The target is an aminoglycoside phosphotransferase (APT) family kinase protein from the Terrabacteria group, possibly a single domain of it: MNKSITEGKIKQLSYRVDPQSKLLYSQELEGGVSAQVTMIEVEYPNGQKRKMIVRQHGEIDIKRNPQIAVDEFKLLKILHSFGLPTPEPYYLESSGEIFSTPCIVMGYIEVKHSLHLFV

The starting design is a 91-residue minibinder: MSEEERRERFFRKLAIEIIEKFEELLGSDDDDEGEEEEKIDDILNTALDELYKEFKEENGDDDDDEDFPPFLDTFTRLFKSLLYQALRQKQ

Structure prediction before any mutation:
Amino acid sequence: MNKSITEGKIKQLSYRVDPQSKLLYSQELEGGVSAQVTMIEVEYPNGQKRKMIVRQHGEIDIKRNPQIAVDEFKLLKILHSFGLPTPEPYYLESSGEIFSTPCIVMGYIEVKHSLHLFV
Amino acid sequence: MSEEERRERFFRKLAIEIIEKFEELLGSDDDDEGEEEEKIDDILNTALDELYKEFKEENGDDDDDEDFPPFLDTFTRLFKSLLYQALRQKQ
């Protein structure tokens, strides 16, 4: 039930990230922390596919720090600029038009590749 | 040096140390499978204790930027989430 509504919002978000991409699927990942994490895969007109992560904060975290999504987006840019194998932040959605809480869209990083790329 | 530059230098050192300890965790294990999440918490806390202490010694105990402790908490939570995400791909 709620999954159907969430898929519609994820599709809208993926369109905001890149209007030329097509959402193939989304999958909520098991949360061990305070934020909701959803993996999505999109397809571009040339047939290429890309996996991305949507990270959303709960209302408790937002009450503690209303700027949490902005701060995280900034931190991800800083970490990525170090050349570390961290996700590149692609899009910050904080308007409230899609989800009631802010969210970040970032790159998907596979663990096995990360371990071999640490230099 | 500006305050923002000091913060970025601190975060760079912290991120590097966390990643190094995380690599040691992954590389050493014949280990207990179910304890990896607890070990991530230990890595984050240890690295933070070491480097935040150094940061305060370098900059003194002055009127710390009130925004820095909340920003550091945000960094820690983000990095923890990233490491958990990486672990789930291994499981």
């Amino acid at each position: 039930m709620n999954k159907s509504i969430t898929e519609g919002k994820i599709k809208q978000l993926s369109y905001r990230v890149d209007p030329q991409s097509k959402l193939l699927y989304s999958q909520e990942l098991e949360g061990g922390v305070s934020a909701q994490v959803t993996m999505i895969e999109v397809e571009y007109p040339n047939g290429q596919k890309r996996k991305m992560i949507v990270r959303q904060h709960g209302e408790i975290d937002i009450k503690r720090n209303p700027q949490i999504a902005v701060d995280e987006f900034k931190l991800l840019k800083i970490l990525h600029s170090f050349g570390l194998p961290t996700p590149e932040p692609y899009y910050l959605e904080s308007s409230g038009e899609i989800f009631s809480t802010p969210c970040i869209v970032m790159g998907y990083i596979e663990v096995k590749h990360s371990l071999h790329l640490f230099v | 040096m500006s305050e923002e530059e000091r913060r970025e230098r601190f975060f760079r050192k912290l991120a590097i140390e966390i990643i190094e300890k995380f690599e040691e965790l992954l590389g050493s294990d014949d280990d207990d499978e179910g304890e990896e999440e607890e070990k991530i918490d230990d890595i984050l806390n240890t690295a933070l204790d070491e480097l935040y202490k150094e940061f305060k010694e370098e900059n003194g105990d002055d009127d710390d930027d009130e925004d820095f402790p909340p920003f550091l908490d945000t960094f820690t939570r983000l990095f923890k989430s990233l490491l958990y995400q990486a672990l789930r791909q291994k499981q």

Let's begin with the site. The target offers a helical face with the hydrophobic residues L75, L76, L79 and F82, charged neighbors such as R55, R64 and E72, and loops around E30 and V111. The binder meets this surface with its first and third helices.

All the structures and binding effects we will see come from computation, and none has been measured. Each variant makes one or more swaps in the binder and is compared with the parent sequence, the best design up to that point.

## Variant 1: position 89

We start with Q89→Y, near the end of the binder's third helix. The glutamine rests against target Y108 and V111 and hydrogen-bonds to the backbone of I109 and V111.

Predicted affinity is much higher, and this becomes the parent sequence. The tyrosine turns to a different target loop, lying against L29 and E30 and hydrogen-bonding to the E30 backbone. Binder R88 also trades its backbone hydrogen bond to target E30 for a salt bridge. The gain plausibly comes from a ring that covers hydrophobic surface while still offering a polar tip.

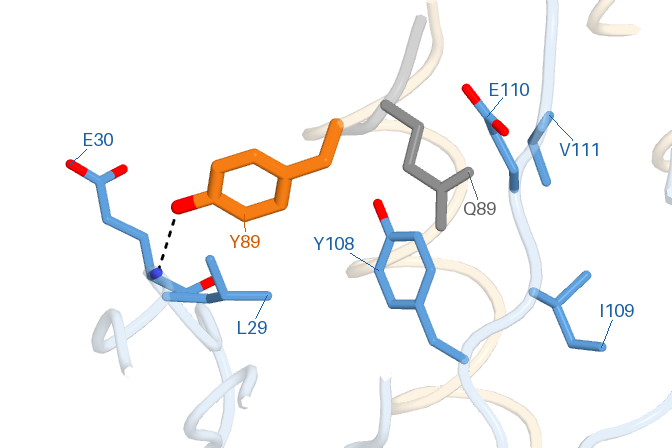
Q89→Y beside target L29, E30 and Y108 to V111, with the old side chain gray, the new one orange and target residues blue. Dashes in these pictures mark polar contacts in a single prediction; a bond that most other predictions lack is treated as absent in the text.

## Variant 2: position 86

Next is A86→T, one helical turn earlier, where the alanine sits against target V111.

This gives much lower predicted affinity, and the binder has no reliable placement. Threonine's hydroxyl may be poorly suited to this hydrophobic contact, but we have no trustworthy structure to check.

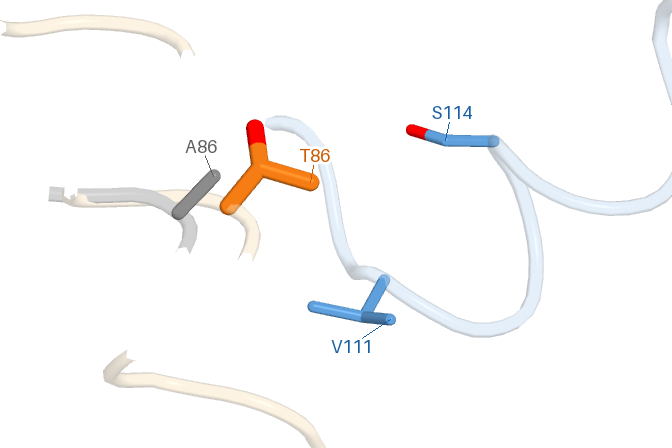
A86→T with target V111 and S114.

## Variant 3: position 11

Now we move to the first helix for F11→Y. The phenylalanine only grazes target F82.

Predicted affinity falls a long way. The tyrosine reaches target L75, while binder Y84 loses touch with target G31. Bringing a hydroxyl toward a hydrophobic patch could be costly, though the contacts hardly explain so large a drop.

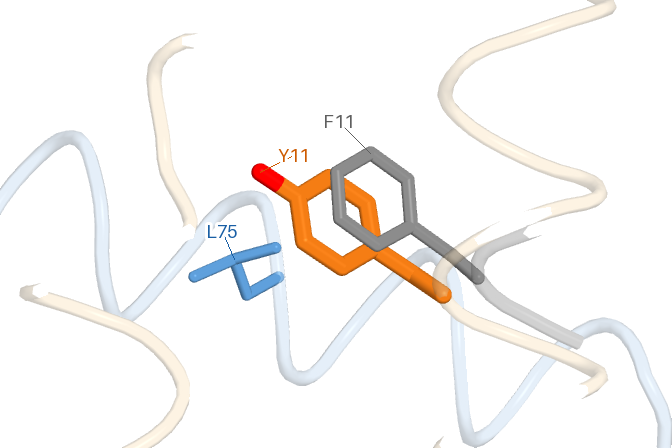
F11→Y next to target L75.

## Variant 4: positions 15, 16, 30 and 37

Here we have A15→Q, I16→V, D30→Q and E37→F. In the first helix, A15 brushes target L79 and L84, and I16 brushes L84. Binder D30, in a loop, has no consistent partner, and E37, in the second helix, just reaches target G32.

The set is much lower in predicted affinity, with no dependable pose. A polar glutamine might fit badly between leucines, but any of the four swaps could be responsible.

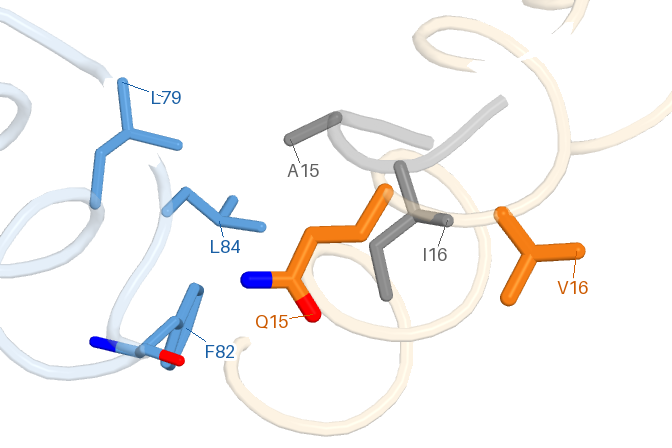
A15→Q and I16→V near target L79, F82 and L84, with the variant overlaid on the parent's pose.

## Variant 5: positions 11, 22, 75 and 90

This variant combines F11→D, F22→L, F75→G and K90→I. Binder F11 grazes target F82, and F22 makes no lasting target contact. In the third helix, F75 covers target L75 and L79, and K90 lies along target V111 and H113.

Predicted affinity is far lower, and the binding arrangement is uncertain. Glycine removes a large hydrophobic side chain and tends to destabilize helices, while aspartate brings charge toward a greasy surface. Either could contribute.

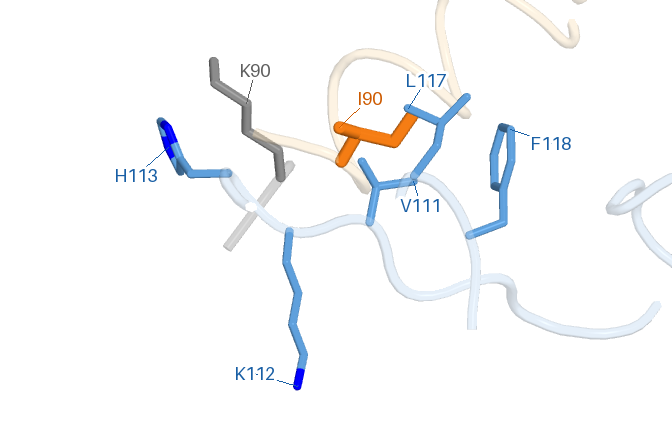
K90→I near target V111, K112, H113, L117 and F118, with the variant superimposed on the parent's pose.

## Variant 6: positions 11, 26, 30 and 78

Consider F11→Y, L26→I, D30→N and L78→H together. In the first helix, F11 skims target F82 and L26 touches target V111. Binder D30 has no regular partner, while L78, in the third helix, nestles among target R55, E72 and L76.

We get much lower predicted affinity and no credible pose. F11→Y was already damaging alone, so we cannot tell what the other swaps do.

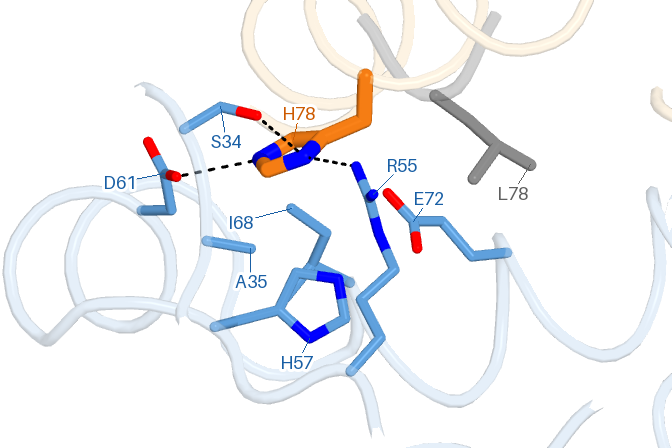
L78→H amid target residues including R55, H57, I68 and E72.

## Variant 7: positions 12, 23, 55 and 90

The swaps are R12→A, E23→D, F55→V and K90→L. In the first helix, R12 leans on target F82 and hydrogen-bonds to its backbone. Binder E23 and F55 have no persistent target contacts, and K90 touches target V111 and H113.

Predicted affinity drops sharply. A12 still meets target F82 without the hydrogen bond, L90 keeps only target V111, and D23 picks up target L115. Other contacts appear too, so the interface gives no clear explanation. Shrinking F55 might disturb the binder's own fold.

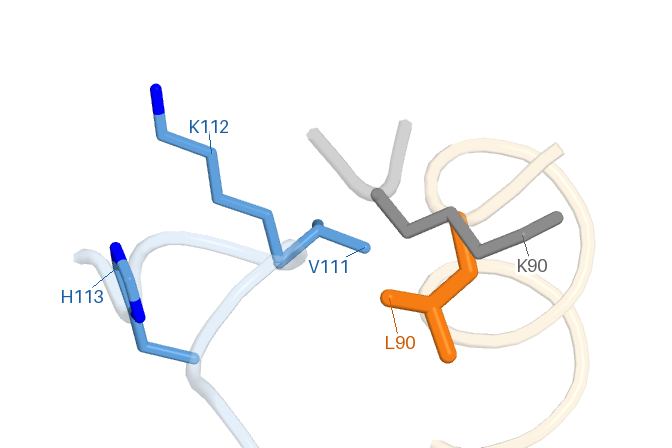
K90→L beside target V111, K112 and H113.

## Variant 8: positions 26, 78, 84 and 86

Now take L26→N, L78→V, Y84→D and A86→L. Binder L26 and A86 both contact target V111, L78 sits against target R55, E72 and L76, and Y84 lies over target G31 and G32.

Here predicted affinity is much lower, and no convincing pose emerges. Two large side chains become small and polar, and valine has less reach than leucine, so lost packing is a reasonable guess.

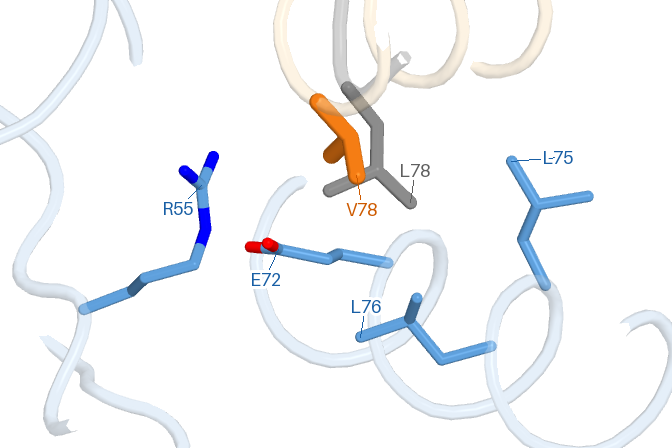
L78→V with target R55, E72, L75 and L76.

## Variant 9: positions 71, 78, 82 and 89

All four swaps lie in the third helix: F71→Y, L78→Y, L82→Y and Y89→W. Binder F71 touches target L75, L78 touches target R55, E72 and L76, and L82 touches target P87. Y89 holds the target loop at L29 and E30.

The result is far lower predicted affinity, in a different pose. Y71 moves to target N65, Y78 to target H57, I68 and E72, and W89 to target P85 and I109. Y82 hydrogen-bonds to target E72 and spreads across its hydrophobic face. The larger side chains probably cannot all fit the original arrangement, and the new contacts do not appear to compensate.

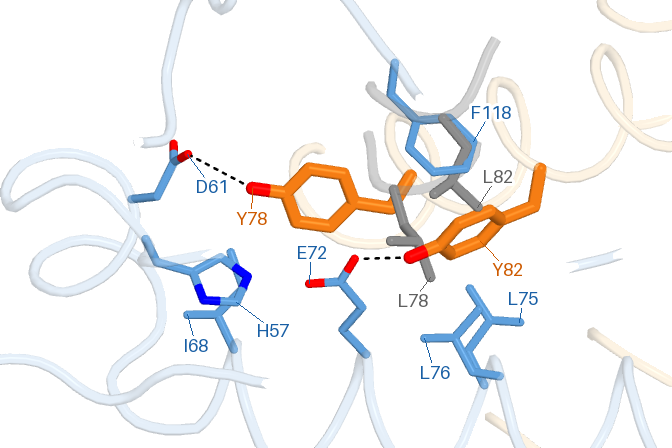
L78→Y and L82→Y among target residues including H57, I68, E72, L75 and L76.

## Variant 10: positions 12 and 86

This one pairs R12→A with A86→V. The arginine contacts target F82 and its backbone, and the alanine contacts target V111.

Predicted affinity is much lower, with the binder's position unresolved. Without a reliable structure, we cannot say whether one swap or their combination is responsible.

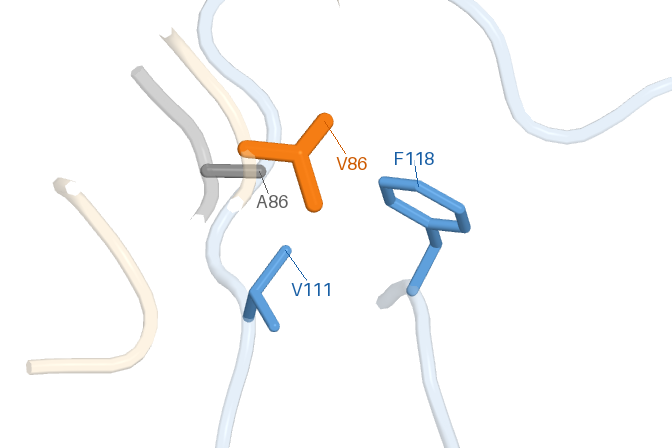
A86→V near target V111 and F118, with the variant placed on the parent's pose.

## Variant 11: positions 12, 30, 71 and 90

Next come R12→W, D30→T, F71→I and K90→M. Binder R12 engages target F82, D30 has no stable partner, F71 rests on target L75, and K90 runs along target V111 and H113.

This combination has far lower predicted affinity and no trustworthy pose. Tryptophan might crowd target F82. Every variant that replaces K90 has also fared badly, though always alongside other swaps.

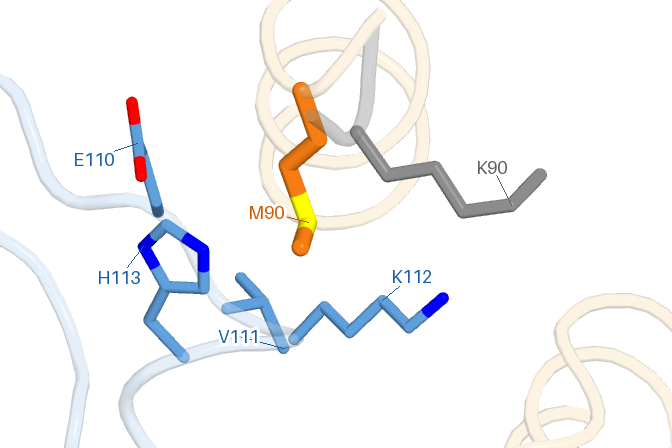
K90→M beside target E110, V111, K112 and H113.

## Variant 12: positions 8 and 70

Here the swaps are E8→D in the first helix and P70→Q in the third. The glutamate only skims target F82, and the proline makes no consistent target contact.

Predicted affinity is higher, and both swaps enter the parent sequence. D8 now meets target I78, and Q70 meets target N65. Binder F11, A15 and I16 gain contacts with target L75, L79 and L84 respectively, although I19 loses L84. The first helix seems to seat better, and glutamine suits a polar neighbor, but we cannot divide the credit.

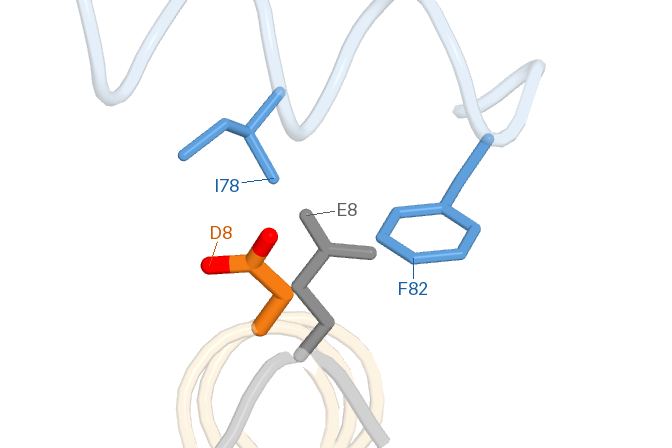
E8→D next to target I78 and F82.

## Variant 13: position 45

N45→K changes a residue in the second helix that has no steady partner on the target.

Predicted affinity is essentially unchanged, so the parent sequence stays. The lysine finds no partner either, which probably explains why the added charge matters so little.

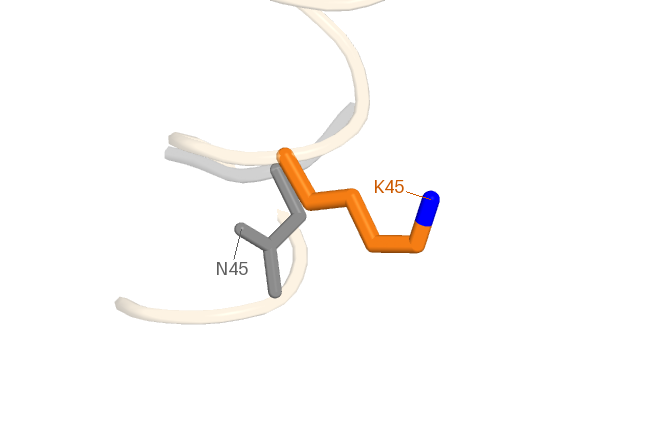
N45→K, with no target residue near enough to show.

## Variant 14: positions 86 and 89

Now A86→V comes with Y89→Q, which restores the starting residue. The alanine touches target V111, while the tyrosine touches target L29 and hydrogen-bonds to the E30 backbone.

Predicted affinity comes out much lower. Q89 regains its hydrogen bonds to the target backbone at I109 and V111, but V86 only brushes those residues. Binder L26 loses its contact with target V111, and Q91 loses a backbone hydrogen bond to it. Together with the tyrosine's departure, these losses may account for the drop.

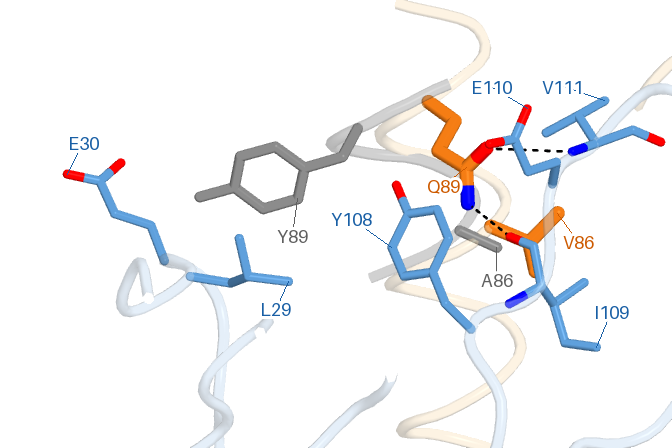
Y89→Q and A86→V with target L29, E30 and Y108 to V111.

## Variant 15: positions 11, 12, 71 and 89

We turn to F11→I, R12→A, F71→L and Y89→Q. Binder F11 contacts target L75, R12 contacts target F82, and F71 contacts target D71. Y89 is at the target's L29 and E30.

Predicted affinity is higher, and all four swaps are carried forward. I11 spans target L75, I78 and L79, and L71 touches target L75 as well as D71. A12 stays against target F82, where binder R9 joins it. Q89 again hydrogen-bonds to the target backbone at I109 and V111.

Smaller hydrophobic side chains may let the helices fit more closely around target L75. Notice that R12→A and Y89→Q both appeared in poorer variants, so a swap can't be judged apart from its company.

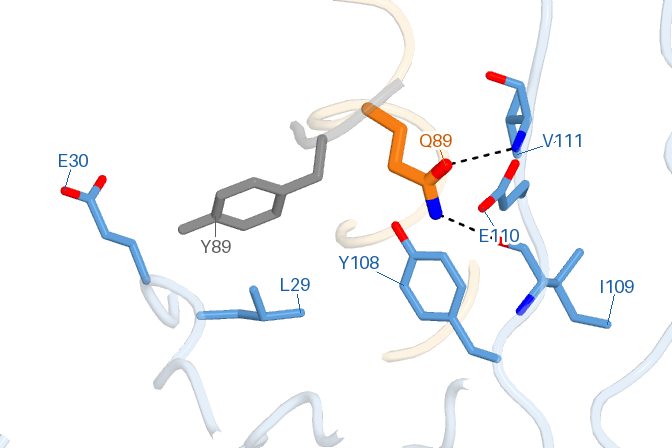
Y89→Q with target L29, E30 and Y108 to V111.

## Variant 16: positions 9, 23, 26 and 84

This set is R9→G, E23→Y, L26→F and Y84→K. Binder R9 lies on target F82, and E23 contacts target L117 and hydrogen-bonds to the backbone of L117 and F118. Binder L26 just reaches target L117, and Y84 has no lasting contact.

The pose shifts, and predicted affinity is much lower. G9 and K84 have no steady partners, while Y23 and F26 merely graze target F82 and H116. New salt bridges form with target D71 and K74, but binder D8, A12 and I16 lose target I78, F82 and L84. The first helix has apparently slipped off its hydrophobic seat.

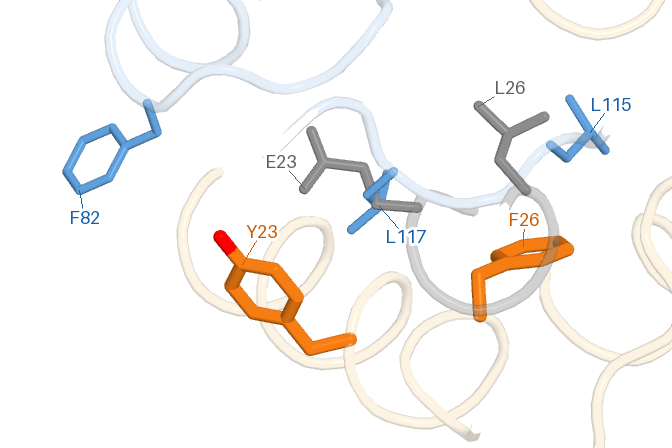
E23→Y and L26→F near target F82, L115 and L117, with the parent overlaid on the new pose.

## Variant 17: position 91

Q91→N shortens the binder's terminal residue, which in this parent has no regular target contact.

There is little change in predicted affinity, and the swap is not kept. Asparagine also stays clear of the target, as we might expect at a loose chain end.

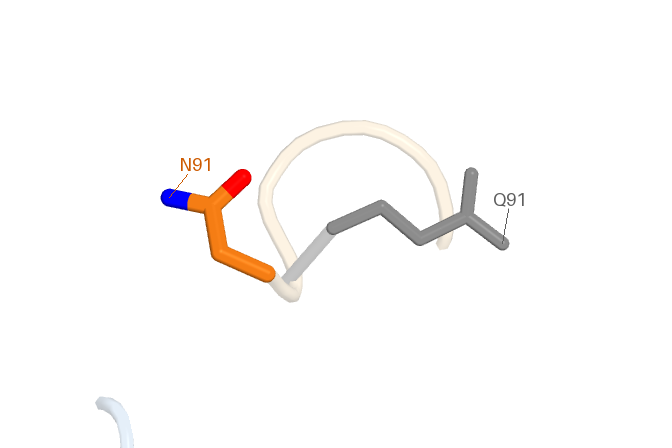
Q91→N, with no target residue within drawing range.

## Variant 18: positions 79 and 86

Here F79→M accompanies A86→V in the third helix. The phenylalanine rests on target L79 and T86, and the alanine lightly touches target V111.

Predicted affinity stays about level, and the parent sequence stands. V86 makes fuller contact with target V111, while M79 only brushes target L79, and binder R77 and Q85 lose contacts with target R64 and E30. Gains and losses may cancel. Valine can evidently fit at position 86 in this setting.

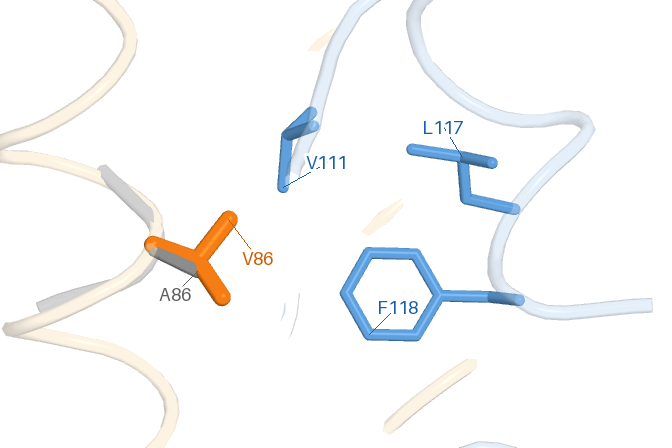
A86→V beside target V111, L117 and F118.

## The design and its target

The best design overall is variant 15: MSEEERRDRFIAKLAIEIIEKFEELLGSDDDDEGEEEEKIDDILNTALDELYKEFKEENGDDDDDEDFPQLLDTFTRLFKSLLYQALRQKQ

It differs from the start by E8→D, F11→I, R12→A, P70→Q and F71→L. Its predicted affinity is much higher than the starting design's, and its interface is modelled with confidence.

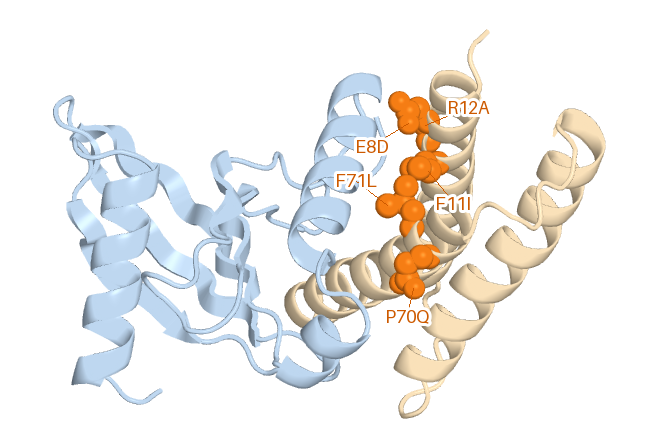
The final complex, with the target pale blue, the binder pale orange and the side chains changed from the start as orange spheres.

So what does this target want? The predictions favor a hydrophobic center, with binder I11, L71, F75, L78 and F79 covering target L75, L76, I78 and L79, and binder L82 on target P87. Along the first helix, binder R9 and A12 meet target F82, while I16 and I19 reach target F118. Aliphatic side chains at 11 and 71 and a small one at 12 do well as a set.

Around that center, the favored design places polar partners. Binder D73 and R88 form salt bridges with target R64 and E30, and T74 and S81 hydrogen-bond to target N65 and R55. Binder E23, Q85 and Q89 hydrogen-bond to the backbone of target loops. Position 89 can use tyrosine or glutamine, each engaging a different loop, depending on the surrounding sequence.

The predictions most directly disfavor tyrosine at binder position 11 and threonine at 86. On evidence from combined swaps only, they also argue against replacing L26, L78 or K90, putting glycine in the contacting helices, or crowding the third helix with larger aromatic rings.